Designing a minibinder against a Pedobacter luciferase family protein

The target was a luciferase family protein from Pedobacter, with the sequence: MLALVYDSLLKLHLIVFQPEKLNWFDELEEEISKWEGTTIQLHKFGGTQFNFQHKELGHLHSNGVLDILFNRKLKAELIADGRASEHHVFIKSGWVSFQIKAHADVKKALELMQLAYQRTHK

The starting minibinder had the sequence: QDYVSFTRQAPFLILFLLIVFLAESGKIDPEVAPFLLFILLILFFKAVKNQKENRKERRERRENQ

This is the structural model for those sequences.
Amino acid sequence: MLALVYDSLLKLHLIVFQPEKLNWFDELEEEISKWEGTTIQLHKFGGTQFNFQHKELGHLHSNGVLDILFNRKLKAELIADGRASEHHVFIKSGWVSFQIKAHADVKKALELMQLAYQRTHK
Amino acid sequence: QDYVSFTRQAPFLILFLLIVFLAESGKIDPEVAPFLLFILLILFFKAVKNQKENRKERRERRENQ
């Protein structure tokens, strides 16, 4: 409950002071929603959760952090290539983080999500 | 065609329910609660308008490429 309220207040802040970030998030969400088998839901700590066939691909927080799940080998490659960061909480997992700071980052975020999406087809 | 995501609407519902709950619990002045709900409603429509305009602009950019 507390996390949901905090995220909701952050969304209000974005509407007033940084609406361009909401536009970046909306673009990412709209594009991913077009992928076959994907669904979008409210994430348990606020923000947007992306699923493929009831399995979580990743989630986007209202502060612009996109968390994406990979296997540990691919996670290591992405971090080494500078395409993503380690998740600050789940260090020993396949979770990576990508910060959306500019409109150009939407394309990079889509590329990472598409990679996660392709792996779930196995 | 212009789908408004539930994840964009949920924050307003969450905050609406919170404000109503606090008003019914006596934690918010009864004269302040309608004002807060009115402000929340204004922000809701601003968000919906912004989302629709931005999606329209994206479609136009794609069609012009």
């Amino acid at each position: 409950m507390l996390a949901l309220v905090y995220d909701s207040l952050l969304k209000l802040h974005l509407i007033v002071f940084q609406p361009e970030k909401l536009n970046w998030f909306d673009e990412l969400e709209e594009e991913i929603s077009k992928w076959e088998g994907t669904t979008i839901q409210l994430h348990k700590f606020g923000g947007t959760q992306f699923n493929f066939q009831h399995k979580e691909l990743g989630h986007l927080h209202s502060n612009g952090v996109l968390d994406i799940l990979f296997n540990r080998k691919l996670k290591a490659e992405l971090i080494a290539d500078g395409r993503a960061s380690e998740h600050h909480v789940f260090i020993k997992s396949g979770w990576v983080s990508f910060q959306i700071k500019a409109h150009a980052d939407v394309k990079k975020a889509l590329e990472l999500m598409q990679l996660a999406y392709q792996r779930t087809h196995k | 065609q212009d789908y408004v995501s539930f994840t964009r609407q949920a924050p307003f519902l969450i905050l609406f329910l919170l404000i109503v709950f606090l008003a019914e619990s006596g934690k918010i002045d009864p004269e302040v609660a309608p004002f807060l709900l009115f402000i929340l409603l204004i922000l809701f429509f601003k968000a919906v308008k912004n989302q629709k305009e931005n999606r329209k602009e994206r479609r136009e950019r794609r069609e012009n490429q």

Nothing here rests on a binding experiment; every structure and outcome is a prediction.

Trial 1 made L43V/R62K in the binder's second helix. L43 rested against target L12, while R62 formed a salt bridge with target E31 near the like-charged target K34. The variant ranked about the same, so the starting design remained the current lead. V43 touched target L12, I15 and V16, and K62 kept the salt bridge, but binder L40 lost target L12. These conservative swaps seem to have traded contacts without net benefit.

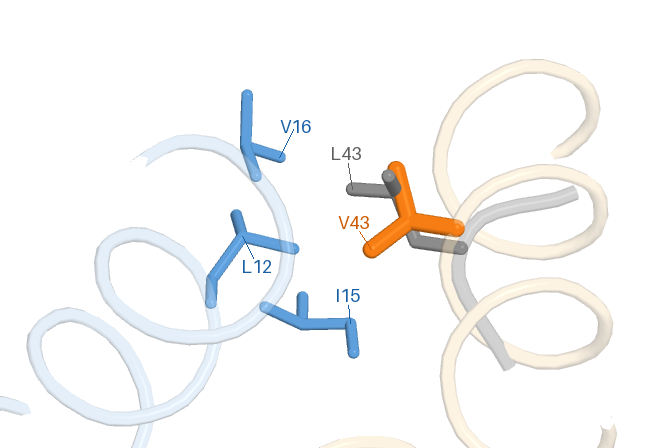
L43V beside target L12, I15 and V16, with the old side chain gray, the new one orange and target residues blue. Throughout, dashed lines are the polar contacts of just the one model drawn; the text goes by what most predictions agree on, which may be fewer bonds.

Trial 2 introduced R55H/R62N, replacing arginines that formed salt bridges with target D26 and E31, respectively. It ranked worse than the current lead, and the binder could not be placed reliably on the target. Asparagine is neutral and histidine mostly so, which suggests that losing positive charge opposite these acidic residues was costly.

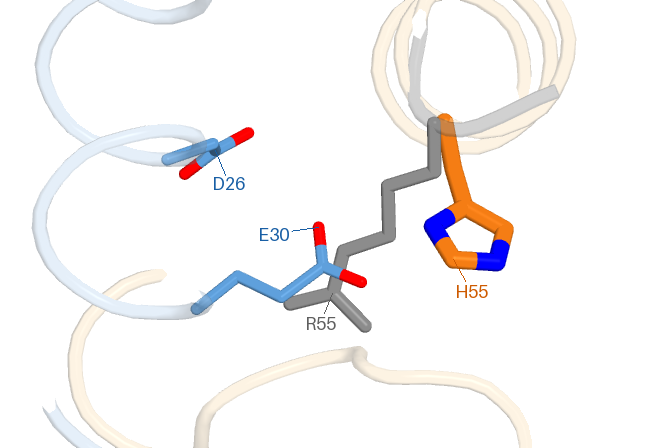
R55H with target D26 and E30.

In trial 3, A10P/R58K changed both helices. Binder A10 lay against target L42, while R58 paired with target D26 and E30 and touched E27. The result was far worse, with no dependable model of the complex. Proline lacks the backbone hydrogen a helix uses and may have distorted the first helix; lysine keeps the charge but may span two carboxylates less well than arginine. Either could have been responsible.

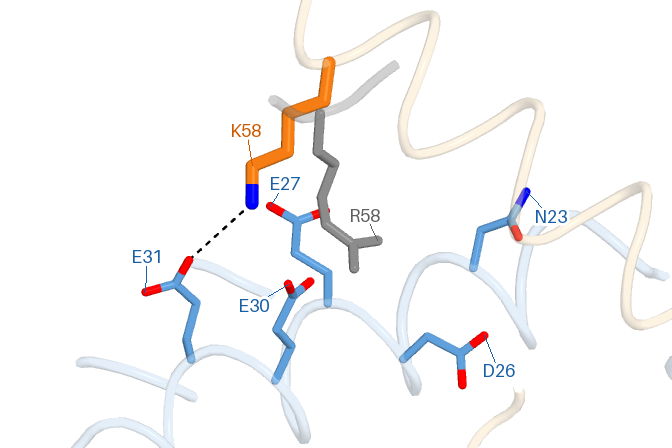
R58K among target N23, D26, E27, E30 and E31.

Trial 4 tested T7Y/R58Y. Binder T7 touched target Q41 and hydrogen bonded to target T48, and R58 bridged target D26 and E30. This pair ranked far worse and left the binder's position uncertain. A tyrosine ring may have been too large for the threonine's site, and at position 58 it offered no charge to complement the acids.

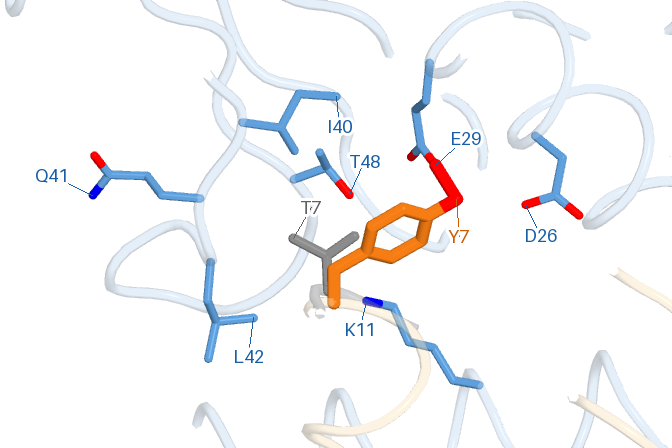
T7Y with nearby target residues, including Q41, L42 and T48.

Trial 5 combined R8D/L15F/R58W/R61G. Binder R8 formed a salt bridge with target E29, hydrogen bonded to the backbone of target L22, and lay by target K11, F25 and D26. L15 sat against target S8, L9 and L12, R58 held its salt bridges, and R61 had no stable partner. The design ranked far worse, and no trustworthy arrangement emerged. Removing three arginines and adding an aspartate plausibly clashed with the acidic surface, though the mutations cannot be judged separately.

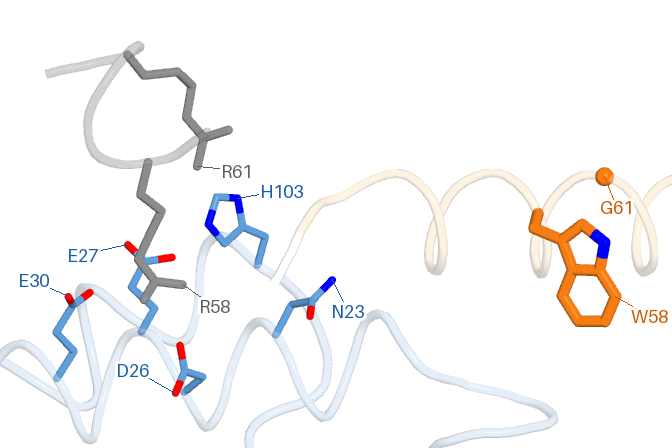
R58W and R61G, overlaid on the earlier design's pose, with target N23, D26, E27, E30 and H103.

Trial 6 turned to I14M/K46R, where binder I14 contacted target L4 and K46 leaned on target I15. The variant ranked worse. M14 reached target M1, L4, V5 and S8, but R46 only grazed target I15 and V16, and binder T7, R8 and F12 lost their packing with target Q41, D26 and L12, respectively. Methionine's wider reach apparently did not offset the looser fit elsewhere.

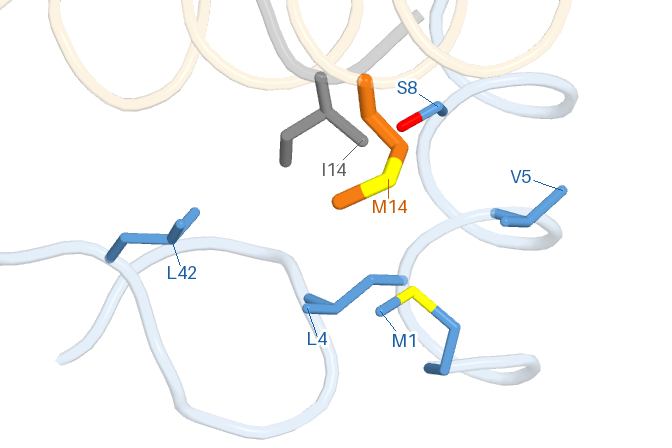
I14M with target M1, L4, V5, S8 and L42.

Trial 7, K46R/R58M, again replaced the lysine on target I15, along with the arginine between target D26 and E30. A worse ranking followed, without a clear binding geometry. Methionine is long and flexible but cannot form salt bridges, a likely cost; K46R, shared with the previous trial, may also have contributed.

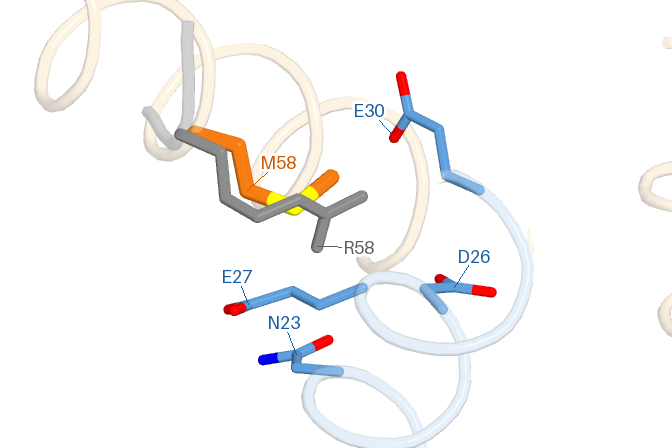
R58M facing target N23, D26, E27 and E30.

Trial 8 made F12L/R55M. Binder F12 touched target L12, and R55 was paired with target D26. This design ranked worse. The new leucine contacted target I15 instead, and M55 found no lasting partner. Binder Y3 gained contacts with target E29 and I40, but binder D2 came near the like-charged target E30. The lost salt bridge and new repulsion may together explain the decline.

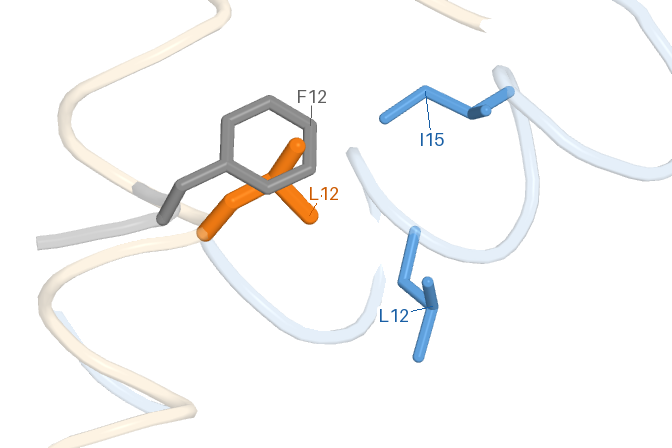
F12L next to target L12 and I15.

In trial 9, S5H/L43W altered a loop serine with no regular target contact and the leucine on target L12. It came out far worse, and the prediction did not settle on an interface. Tryptophan may have been too bulky for a site that had accommodated leucine and valine, although an effect of the histidine cannot be excluded.

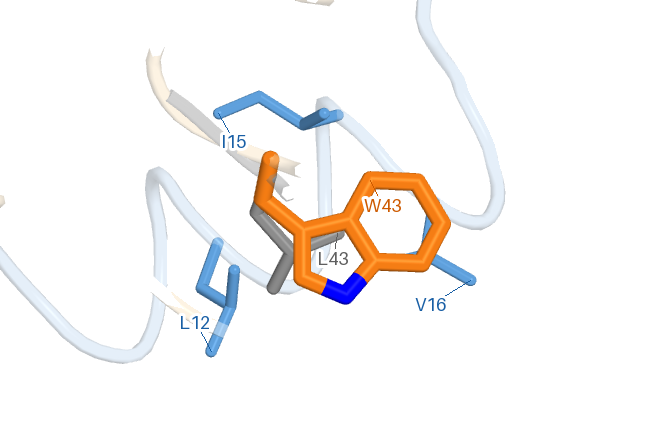
L43W with target L12, I15 and V16.

Trial 10 brought in T7S/N54P/R58E/R62E. Binder T7 hydrogen bonded to target T48, N54 touched target N23, and the two arginines engaged target D26, E30 and E31. The variant ranked far worse and had no reliable placement. Glutamates would be expected to repel those acids, and proline to disrupt the second helix, so little can be inferred about the milder T7S.

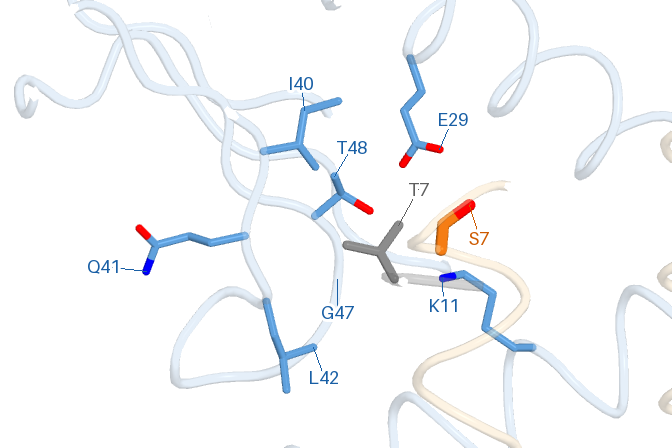
T7S among target residues including Q41, L42, G47 and T48.

Trial 11 paired R58F/R61H. Of these binder arginines, only R58 consistently met the target, at D26, E27 and E30. The ranking was far worse, with the complex poorly defined. Loss of the R58 salt bridges is the simplest explanation, though R61 may have supplied attraction from a distance.

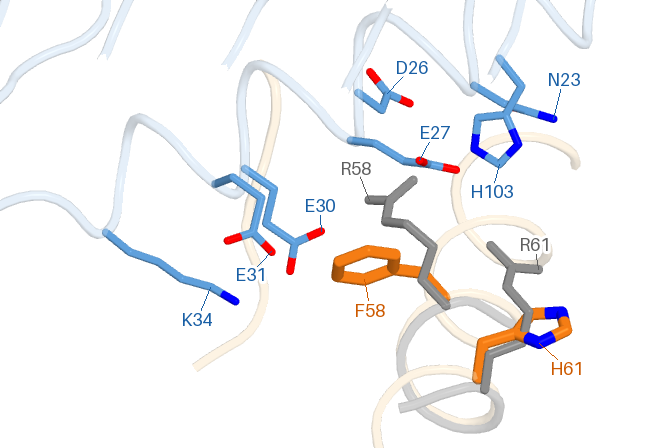
R58F and R61H with target residues including D26, E27, E30 and E31.

Trial 12 enlarged two leucines through L15F/L43F. Both touched target L12, and binder L15 also met target S8 and L9. The design ranked worse, and its contacts could not be assigned with confidence. Since both positions stayed hydrophobic, shape was the likelier problem: rigid rings may have crowded the space around target L12.

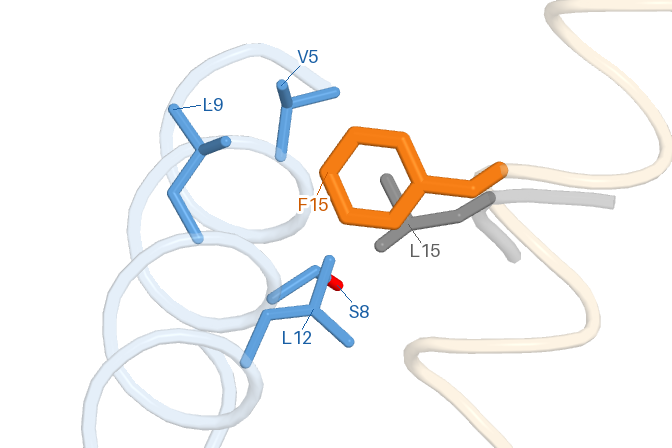
L15F beside target V5, S8, L9 and L12.

Trial 13 made P11A/A47M. Binder P11, in the first helix, touched target S8 and K11, while A47, in the second, touched target I15. The variant ranked better and became the current lead, carrying both mutations forward. A11 retained target S8, and M47 reached target L22 as well as I15. Binder I14 and N50 gained target V5 and I15, respectively, and binder S5 hydrogen bonded to target E29. Alanine may have made the helix more regular while methionine filled hydrophobic space, but neither was tested alone.

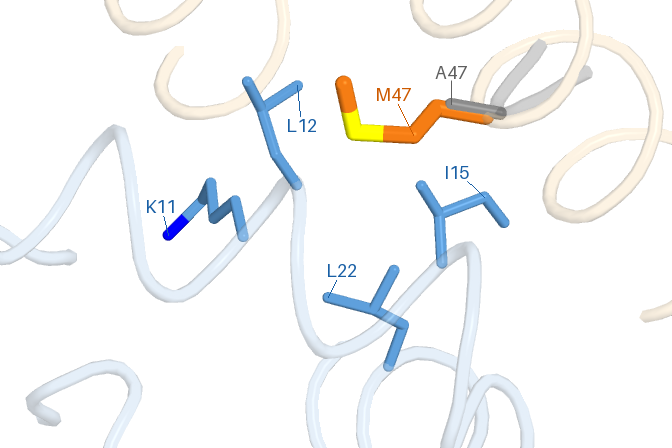
A47M with target K11, L12, I15 and L22.

Trial 14 added E31Q/N54A to this lead. Binder E31 was a loop residue without a steady partner, and N54 lay against target N23. The result ranked worse. Q31 stayed out of contact and A54 still touched target N23. Binder Y3 gained target E29 and E30, but binder R8 and M47 both lost target L22, and binder N50 lost target I15. Those losses may have mattered; contacts at the mutated sites do not explain the result.

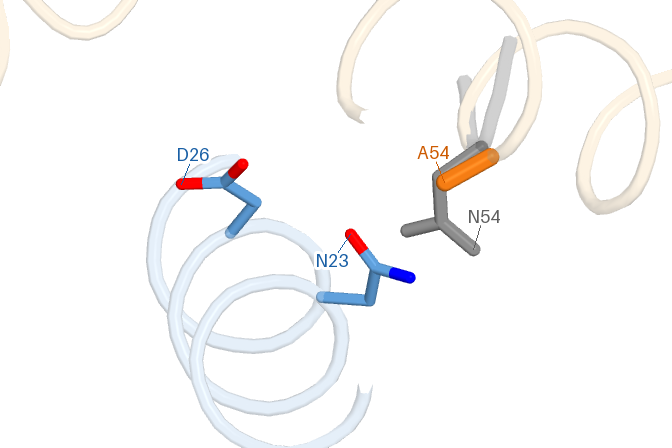
N54A beside target N23 and D26.

In trial 15, R8Q/N54A replaced the arginine that hydrogen bonded to the backbone of target L22 and the asparagine on target N23. It ranked far worse than the current lead, with no convincing docked arrangement. Glutamine can donate hydrogen bonds but is shorter and uncharged, which may suit the neighborhood of target D26 poorly.

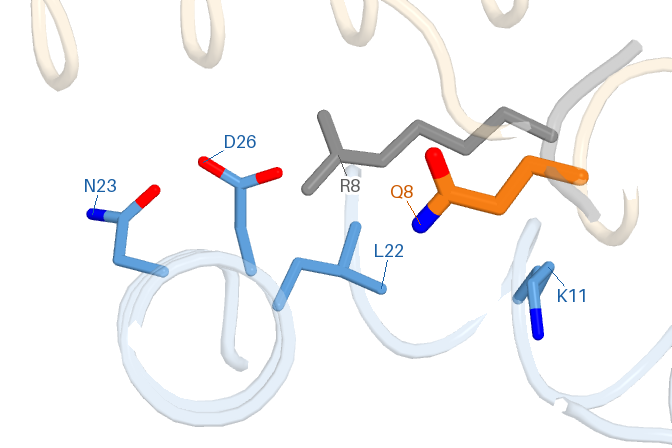
R8Q, overlaid on the earlier design's pose, with target K11, L22, N23 and D26.

Trial 16 tried R8Q/S25E, coupling the same change near target L22 with one at a first-helix serine that had no persistent contact. Again the design ranked far worse and could not be positioned reliably. Two large declines sharing R8Q pointed toward position 8 as the cause, without isolating it.

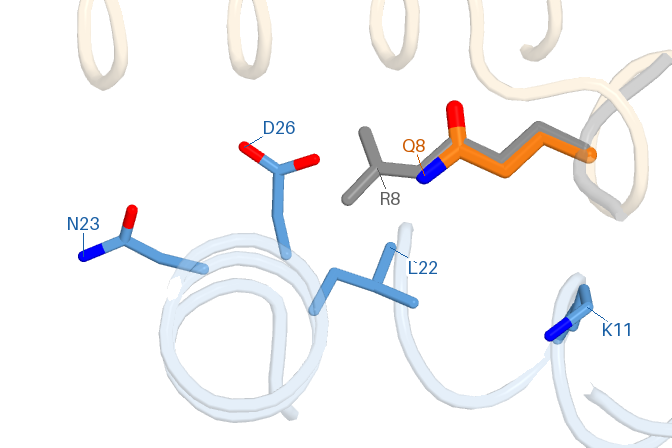
R8Q near target K11, L22, N23 and D26.

Trial 18 combined V4I/F6V/R8K/F45K, and before it trial 17 tested L40I/L43A on the same lead. In trial 17, both binder leucines had rested on target L12. That variant ranked far worse, leaving no well-defined interface. Valine had been tolerated at position 43, so alanine may have been too small to cover the hydrophobic patch, though isoleucine's different branching at position 40 could also have hurt.

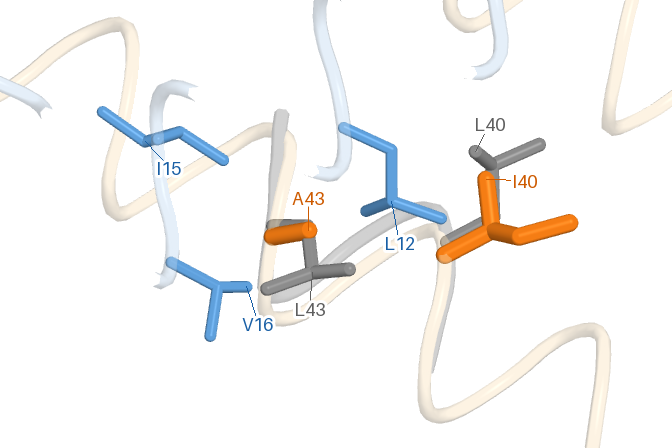
L43A and L40I with target L12, I15 and V16.

Among the residues replaced by V4I/F6V/R8K/F45K in trial 18, binder F6 touched target Q41 and L42, R8 bonded to the backbone of target L22, and V4 and F45 had no stable contacts. The design ranked better and became the current lead with all four mutations. K8 lay along target K11 and formed a salt bridge with target D26, V6 kept target Q41, and I4 and K45 remained unengaged. Binder T7 gained target L42 and a hydrogen bond to target K11, and L43 gained target I15, while binder M47 lost target L22 and R55 lost target D26. Smaller side chains may have let the first helix settle while keeping its positive charge, but the credit belongs to the set.

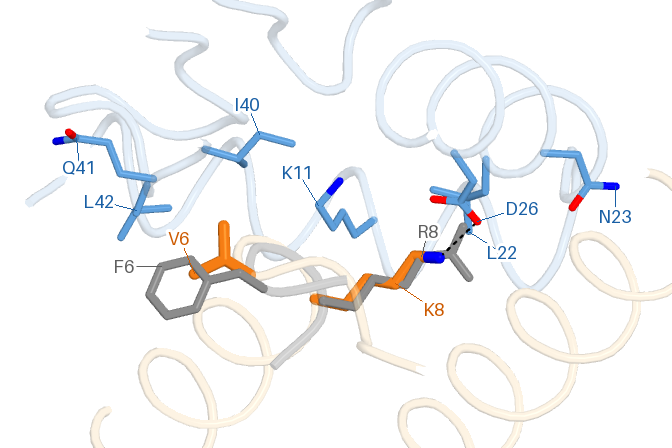
R8K and F6V with target residues including K11, L22, D26, Q41 and L42.

Trial 19 made Y3H/N54A. Binder Y3, in a loop, only brushed target E30 and S33, and N54 touched target N23. The variant ranked better, and both mutations were kept. H3 had no consistent contact, and A54 stayed on target N23. Binder R55 regained its salt bridge with target D26 as K8 lost its own and met target L22. Binder N50 gained a hydrogen bond to the backbone of target P19, while S5 and T7 lost theirs to target E29 and K11. Alanine favors helices, but N54A had also appeared in two worse designs, so the gain may have depended on Y3H or on the changed background.

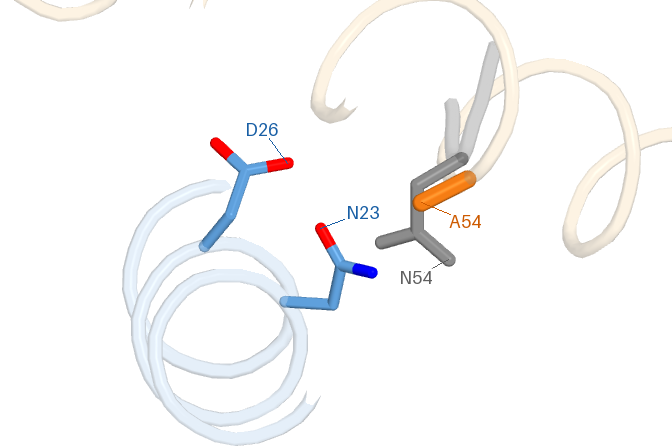
N54A with target N23 and D26.

This design was the overall best, ranking far better than the start with a confidently predicted interface. It carried Y3H/V4I/F6V/R8K/P11A/F45K/A47M/N54A, giving the sequence: QDHISVTKQAAFLILFLLIVFLAESGKIDPEVAPFLLFILLILFKKMVKNQKEARKERRERRENQ

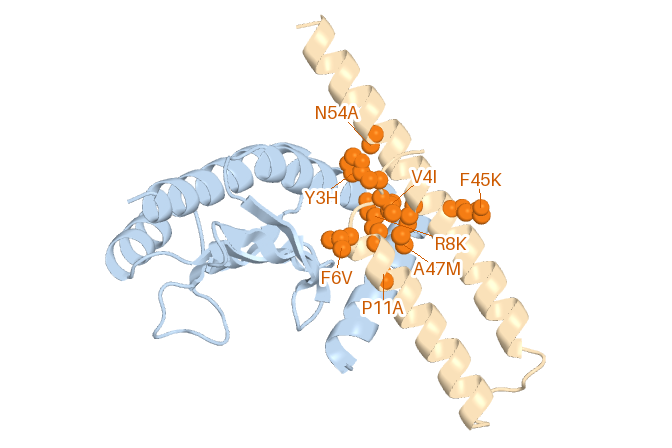
The final complex, with the target pale blue, the binder pale orange and side chains that differ from the start as orange spheres.

The predictions favored a binder that covered the target's hydrophobic helix face, formed by L4, V5, L9, L12, I15 and V16, with medium-sized nonpolar side chains. Binder I14, L15, L18, L40, L43 and M47 did this work, with a small A11 against target S8. Position 43 accepted leucine or valine, whereas designs with alanine or an aromatic ring there, or phenylalanine at 15, ranked worse. Nearby, compact binder residues V6, T7 and A10 met target Q41, L42 and T48, with the threonine supplying a hydrogen bond.

The predictions also favored positive charge toward target D26, E30 and E31. Binder R55, R58 and R62 made the salt bridges, with lysine tolerated at 62, while every design that replaced R58 ranked worse. Binder position 8 suited lysine or arginine, and N50 provided hydrogen bonds to target P19 and N23. Although mutations were always tested in combination, the predicted pattern argued against neutral or acidic replacements for these basic residues, bulky rings at close-fitting sites, and new prolines in either helix.